Designing a minibinder for a Marinobacter RES domain-containing protein

The target, a RES domain-containing protein from Marinobacter: MRIRSYAQNGVFVPSLAFLDRNFEPVRLVTDLVTPYEPETWSRRGFLEAWVPVFPGQGERWVVLYTRSSDLAGQTVIEAGAGKKPKVIPHVTKGEVGLKMVEQD

The starting binder: QGYEIVSARRTPDGILRVRARPSDDSDAEVRYRLRARRPLDDDPSDLAELIAAAKRASEPEPDAAIEYDPDGDLLVIEFVR

Backbone model:
Amino acid sequence: MRIRSYAQNGVFVPSLAFLDRNFEPVRLVTDLVTPYEPETWSRRGFLEAWVPVFPGQGERWVVLYTRSSDLAGQTVIEAGAGKKPKVIPHVTKGEVGLKMVEQD
Amino acid sequence: QGYEIVSARRTPDGILRVRARPSDDSDAEVRYRLRARRPLDDDPSDLAELIAAAKRASEPEPDAAIEYDPDGDLLVIEFVR
Repeated sequence: MRIRSYAQNGVFVPSLAFLDRNFEPVRLVTDLVTPYEPETWSRRGFLEAWVPVFPGQGERWVVLYTRSSDLAGQTVIEAGAGKKPKVIPHVTKGEVGLKMVEQD
Repeated sequence: QGYEIVSARRTPDGILRVRARPSDDSDAEVRYRLRARRPLDDDPSDLAELIAAAKRASEPEPDAAIEYDPDGDLLVIEFVR
């Protein structure tokens, strides 16, 4: 599964809880540290994460949310020497794109 | 095994339920607007809320039109098979 969180006035940081057919948690994915792709003239910037999914191994449900601890943080885009880093605040409102592809 | 998103709807309490089904050829991105009313952490009470949201999203409902530009508090994906 490819997840993109598109920035506007901040970025929504996704976290995932995987549940089995009995709604029992089987996997948490909460530290999706990925490089931020900066915006271009024609495209918004985004966080991108690739998360494997295992429906054939009993994963039936995924809940996508943002953590309170992530809202206390920021995405920092490092700049070269002598340049100011760019800071993207973490927010509760966002646009998330999902692409369901097999990843080997 | 690839998957495709085959439906999306918003529950009355603001959960986006998305169904994903096995597909050999799904390459489309689907976008969702999320507005978390209450950000959640990994502690036991917040995990219980995530589980409760999945249970509410699993409840049978009459077929509804798929919303254009759906938004919600949480996104719940069901792997259908």

All structures and binding effects described here are computed, and none has been measured.

Q: What is the expected effect on binding of the binder substitutions A54I and E78I, relative to the starting design?

A: Binding is likely much impaired. Originally, A54 in the binder's helix rests against target F23, and E78 in its fourth strand lies against target W61. The mutant has no reliable modelled pose. Isoleucine may crowd the space alanine fills, or the glutamate may be missed, but the two effects cannot be separated.

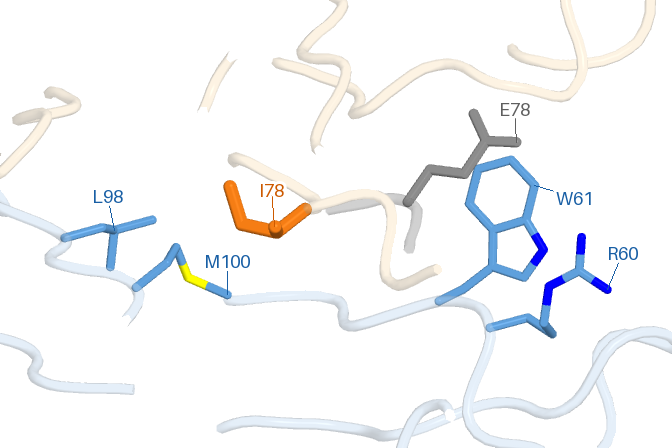
E78I, overlaid on the earlier pose near target R60 and W61, with the old side chain gray, the new one orange and target residues blue. In every panel, a dashed line is a polar contact in that particular model; the text counts only contacts that most of the models share.

Q: Is predicted binding preserved in the L34Q mutant?

A: No, it is greatly reduced. L34, on the binder's third strand, sits against target F12 and V96. Glutamine keeps the backbone hydrogen bond to target G94 and still touches F12, but trades V96 for target K93. A polar amide probably suits this greasy patch poorly.

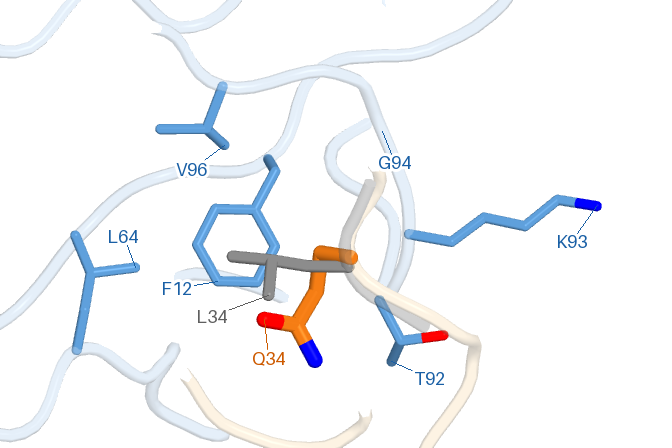
L34Q with target F12, K93, G94 and V96.

Q: My colleague thinks the F79L mutant would bind more poorly than the best design so far. Is that true?

A: No, predicted binding is comparable. F79, on the fourth strand, touches target V53, P55, V62 and M100. Leucine gives up P55 and M100, picks up target E59 and R60, and retains the backbone bond to R60. An aromatic ring seems dispensable here, though the swap brings no gain and F79 stays.

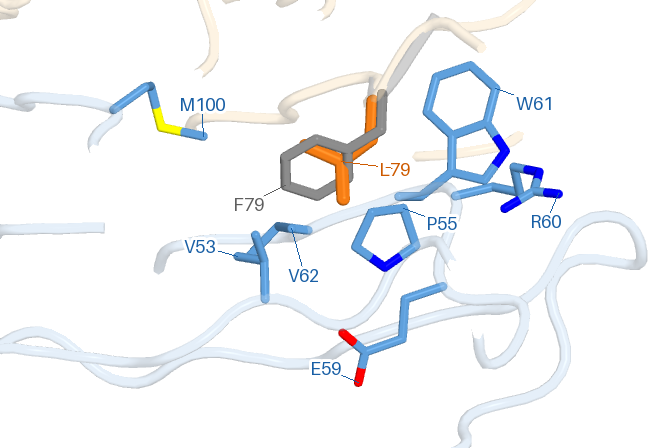
F79L among target V53, P55, E59, R60, V62 and M100.

Q: How are E4I and L50D together expected to affect binding?

A: It is likely impaired. E4, on the first strand, only grazes target M100, and I4 makes no lasting contact. L50, in the helix, lies against target V63 and Y65, and aspartate loses both. Replacing a hydrophobic contact with a charge is the more plausible cause, although neither substitution is tried alone.

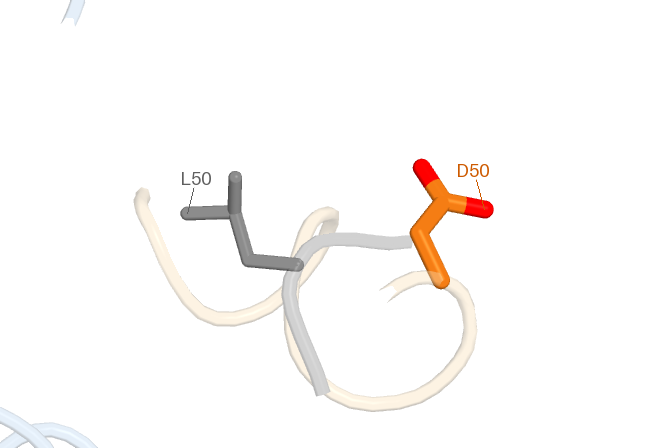
L50D, with the old binder overlaid on the new pose and no target residue near enough to draw.

Q: Does the mutant with I77V and F79Y retain its predicted binding?

A: No, it is reduced. Both fourth-strand residues keep their backbone bonds to the target. However, the shorter V77 touches target V62 instead of L98, and Y79 exchanges target P55 for R60. Binder D41 also loses its hydrogen bonds to target S69. Since F79L gives up P55 without harm, the shorter valine or the added hydroxyl seems a likelier culprit.

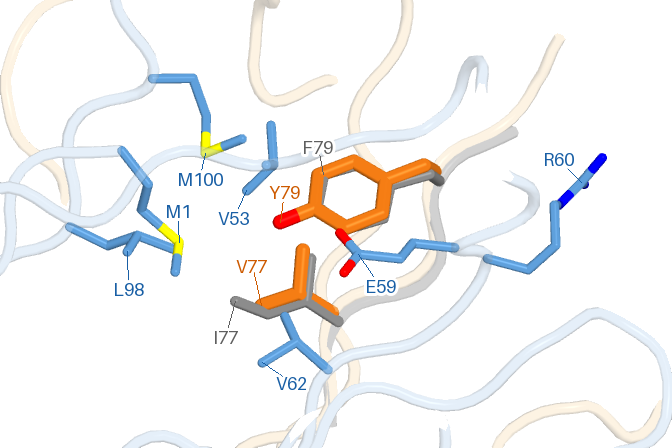
I77V and F79Y near target V53, R60, V62, L98 and M100.

Q: Is my colleague right to expect weaker binding from Y3F?

A: No, the prediction is about the same. On the first strand, either ring lies against target P55 and M100, and F3 adds a backbone hydrogen bond to M100. The tyrosine hydroxyl appears to contribute little. The starting design remains the best so far.

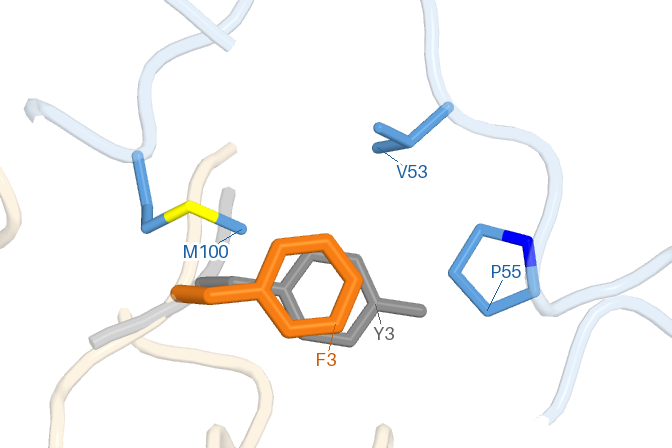
Y3F beside target V53, P55 and M100.

Q: What binding outcome is expected for Y32N with D41R?

A: It is likely far worse. Y32, on the third strand, covers target L98 and bonds through its backbone to target V96, while D41, in the following loop, hydrogen-bonds to target S69. The mutant cannot be placed on the target with confidence. Losing the ring or reversing the loop's charge could each be responsible.

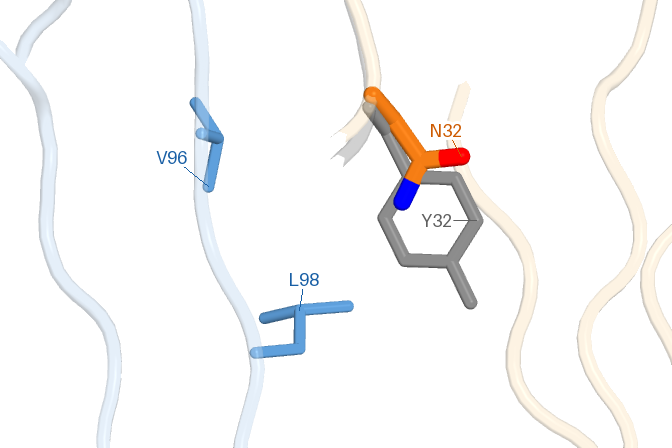
Y32N with target V96 and L98.

Q: Is predicted binding preserved with L34M?

A: It is preserved and improved, and this mutant becomes the best design so far. Like leucine, methionine touches target F12 and V96 and bonds through its backbone to G94. Its flexible, nonpolar chain may fit the patch better, whereas the similarly long but polar glutamine fares badly. Binder R31 gains a salt bridge to target E95, but that also appears with L34Q, so it is unlikely to be the whole explanation.

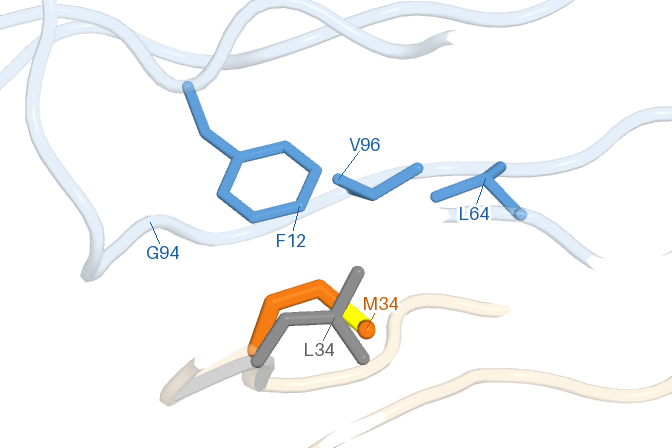
L34M with target F12, L64, G94 and V96.

Q: My colleague expects M34L with L40S to bind more poorly than the best design so far. Do you agree?

A: Yes, binding is predicted to weaken. Position 34 returns to leucine with the same partners. In the loop, S40 still touches target Y65 and bonds through its backbone to target T66, but neighbouring binder residues D41 and D42 lose hydrogen bonds to target S69 and Y65. Undoing the helpful methionine could explain the decline, so the cost of serine is uncertain.

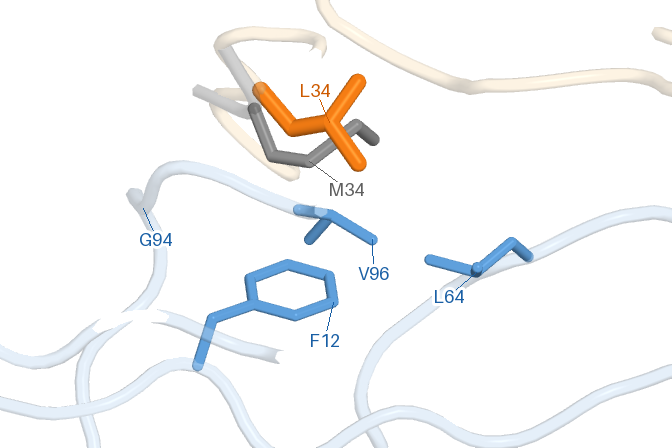
M34L with target F12, L64, G94 and V96.

Q: What is the expected outcome of D42L and P60V?

A: Binding is likely improved, and both substitutions join M34 in the best design so far. In the loop, D42 touches target L28, hydrogen-bonds to Y65 and forms a salt bridge with R67. Leucine gives up the polar bonds and nestles against both L28 and Y65. This may pay because exposed salt bridges are often worth little, while covering nonpolar surface is favorable. Position 60, in another loop, has no lasting target contact as either residue, but an indirect contribution remains possible.

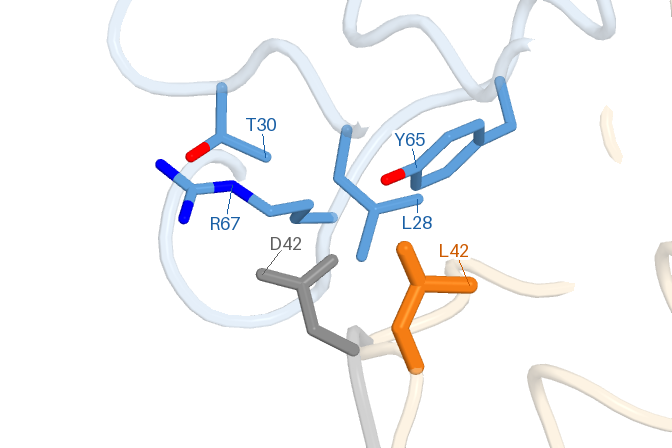
D42L near target L28, T30, Y65 and R67.

Q: Does predicted binding survive E78K?

A: No, it falls sharply. Lysine lies against target W61 just as glutamate does, so that contact does not explain the drop. Target R60 is nearby, and a negative side chain may suit its surroundings much better than a positive one. Farther away, the salt bridge from binder R31 to target E95 disappears.

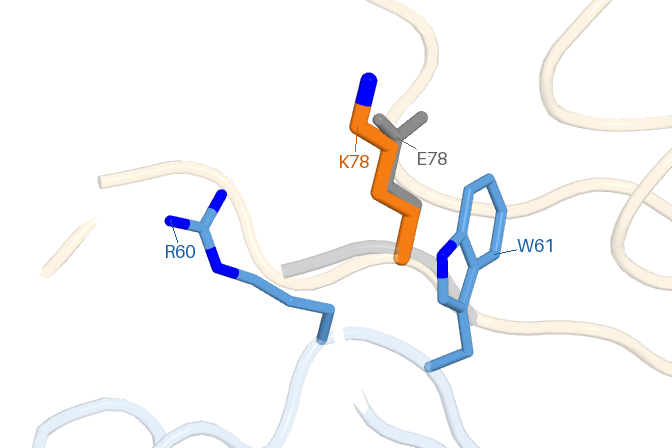
E78K beside target R60 and W61.

Q: Would L47I with E78S bind more poorly, as my colleague believes?

A: Yes, the prediction supports your colleague. L47, in the helix, rests on target P25, which isoleucine only brushes. S78 still touches target W61 but carries no charge. Either change could matter, and the result fits a preference for glutamate at 78.

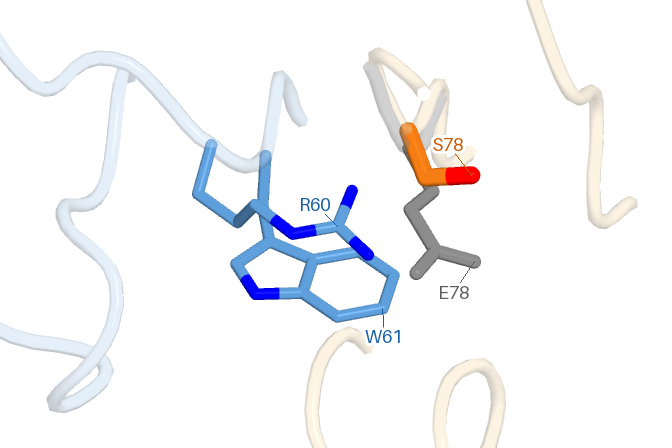
E78S beside target R60 and W61.

Q: How is E29A expected to compare with the best design so far?

A: It is likely comparable, and is not carried forward. E29, in the loop before the third strand, forms a salt bridge with target R2, hydrogen-bonds to Y6 and touches G97. Alanine loses these and merely skims the surface. The polar bonds may only just repay the cost of stripping water from the glutamate.

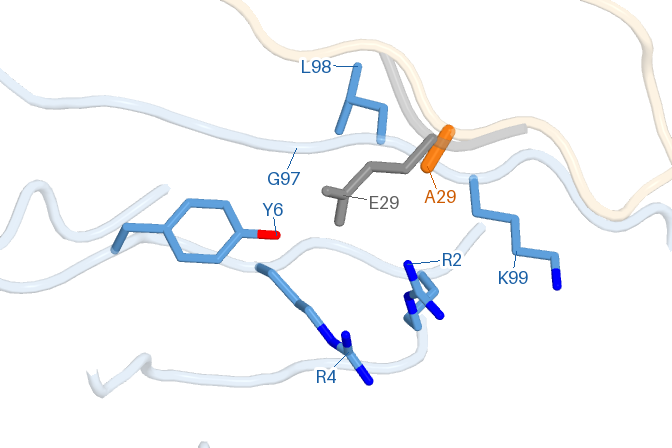
E29A near target R2, Y6, G97, L98 and K99.

Q: Is predicted binding preserved with L42F and L50F?

A: No, it is much reduced. In the loop, F42 keeps target L28 but loses Y65. In the helix, F50 keeps target A17, V63 and Y65 but loses L19, and binder I51 slips off target P25. Both replacements are hydrophobic, so shape is the probable problem, with one or both rings too bulky to settle where leucine does.

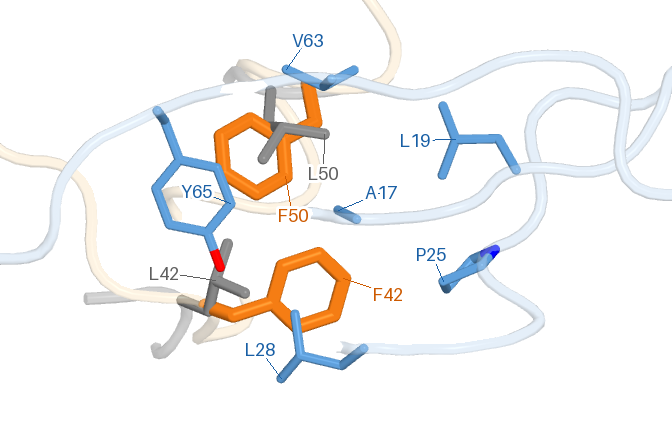
L42F and L50F with target A17, L19, P25, L28, V63 and Y65.

Q: My colleague suspects that A36W with I51Q would weaken binding. What is your opinion?

A: Your colleague's view matches the prediction, and the loss is large. In the loop, W36 keeps alanine's backbone bond to target T92 and adds packing against T92 and Y65. In the helix, Q51 leaves target P25 and hydrogen-bonds to the backbone of target F23. Meanwhile, binder M34 loses target L64 and binder L74 loses Y65. The tryptophan may displace its neighbours, or the glutamine may be too polar for its site.

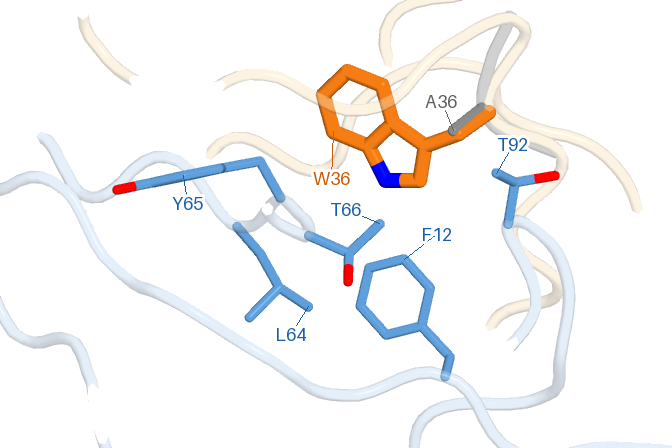
A36W with target F12, L64, Y65, T66 and T92.

Q: What is the expected binding outcome of S58L with E78L?

A: It is likely much impaired. In the helix, L58 meets target F23 and W61 as serine does, and L78 touches target R60 as well as W61. Elsewhere, binder L42 loses target L28 and binder L50 loses Y65. A larger residue at 58 might wedge the helix outward, but losing E78, as in other weakened mutants, could suffice.

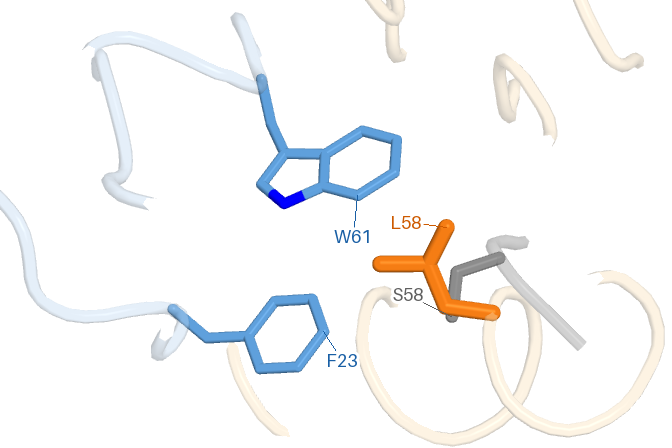
S58L against target F23 and W61.

The best design overall carries L34M, D42L and P60V, and is predicted to bind far better than the start: QGYEIVSARRTPDGILRVRARPSDDSDAEVRYRMRARRPLDLDPSDLAELIAAAKRASEVEPDAAIEYDPDGDLLVIEFVR

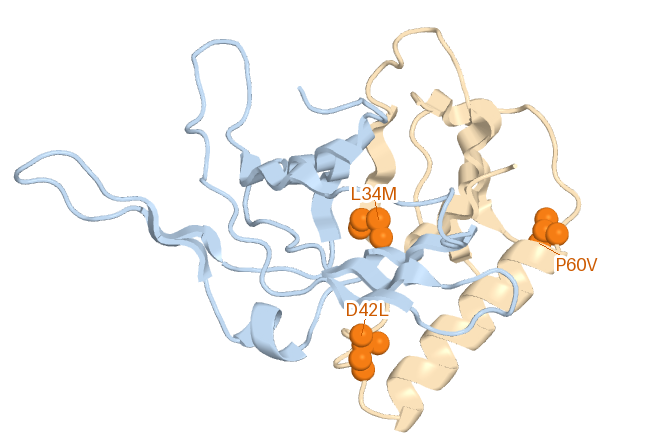
The final complex, with the target pale blue, the binder pale orange and the side chains that differ from the start as orange spheres.

The predictions favor a binder whose third and fourth strands pair through their backbones with target strands, around G94 to L98 and R60 to L64, with nonpolar side chains sealing the join. Binder position 34 favors methionine against target F12 and V96. Position 3 accepts tyrosine or phenylalanine, and position 79 phenylalanine or leucine. Y32 and I77, both on target L98, are best retained, as are L42 and L50 near target Y65, L47 and I51 on target P25, and the small A54 and S58 by target F23, although the evidence for these comes from paired substitutions.

Among charged binder residues, the predictions favor keeping E78 near target R60 and W61, while the salt bridges from positions 29 and 42 appear expendable. They disfavor lysine at 78, polar side chains on the nonpolar patches, and extra bulk where the fit already looks snug.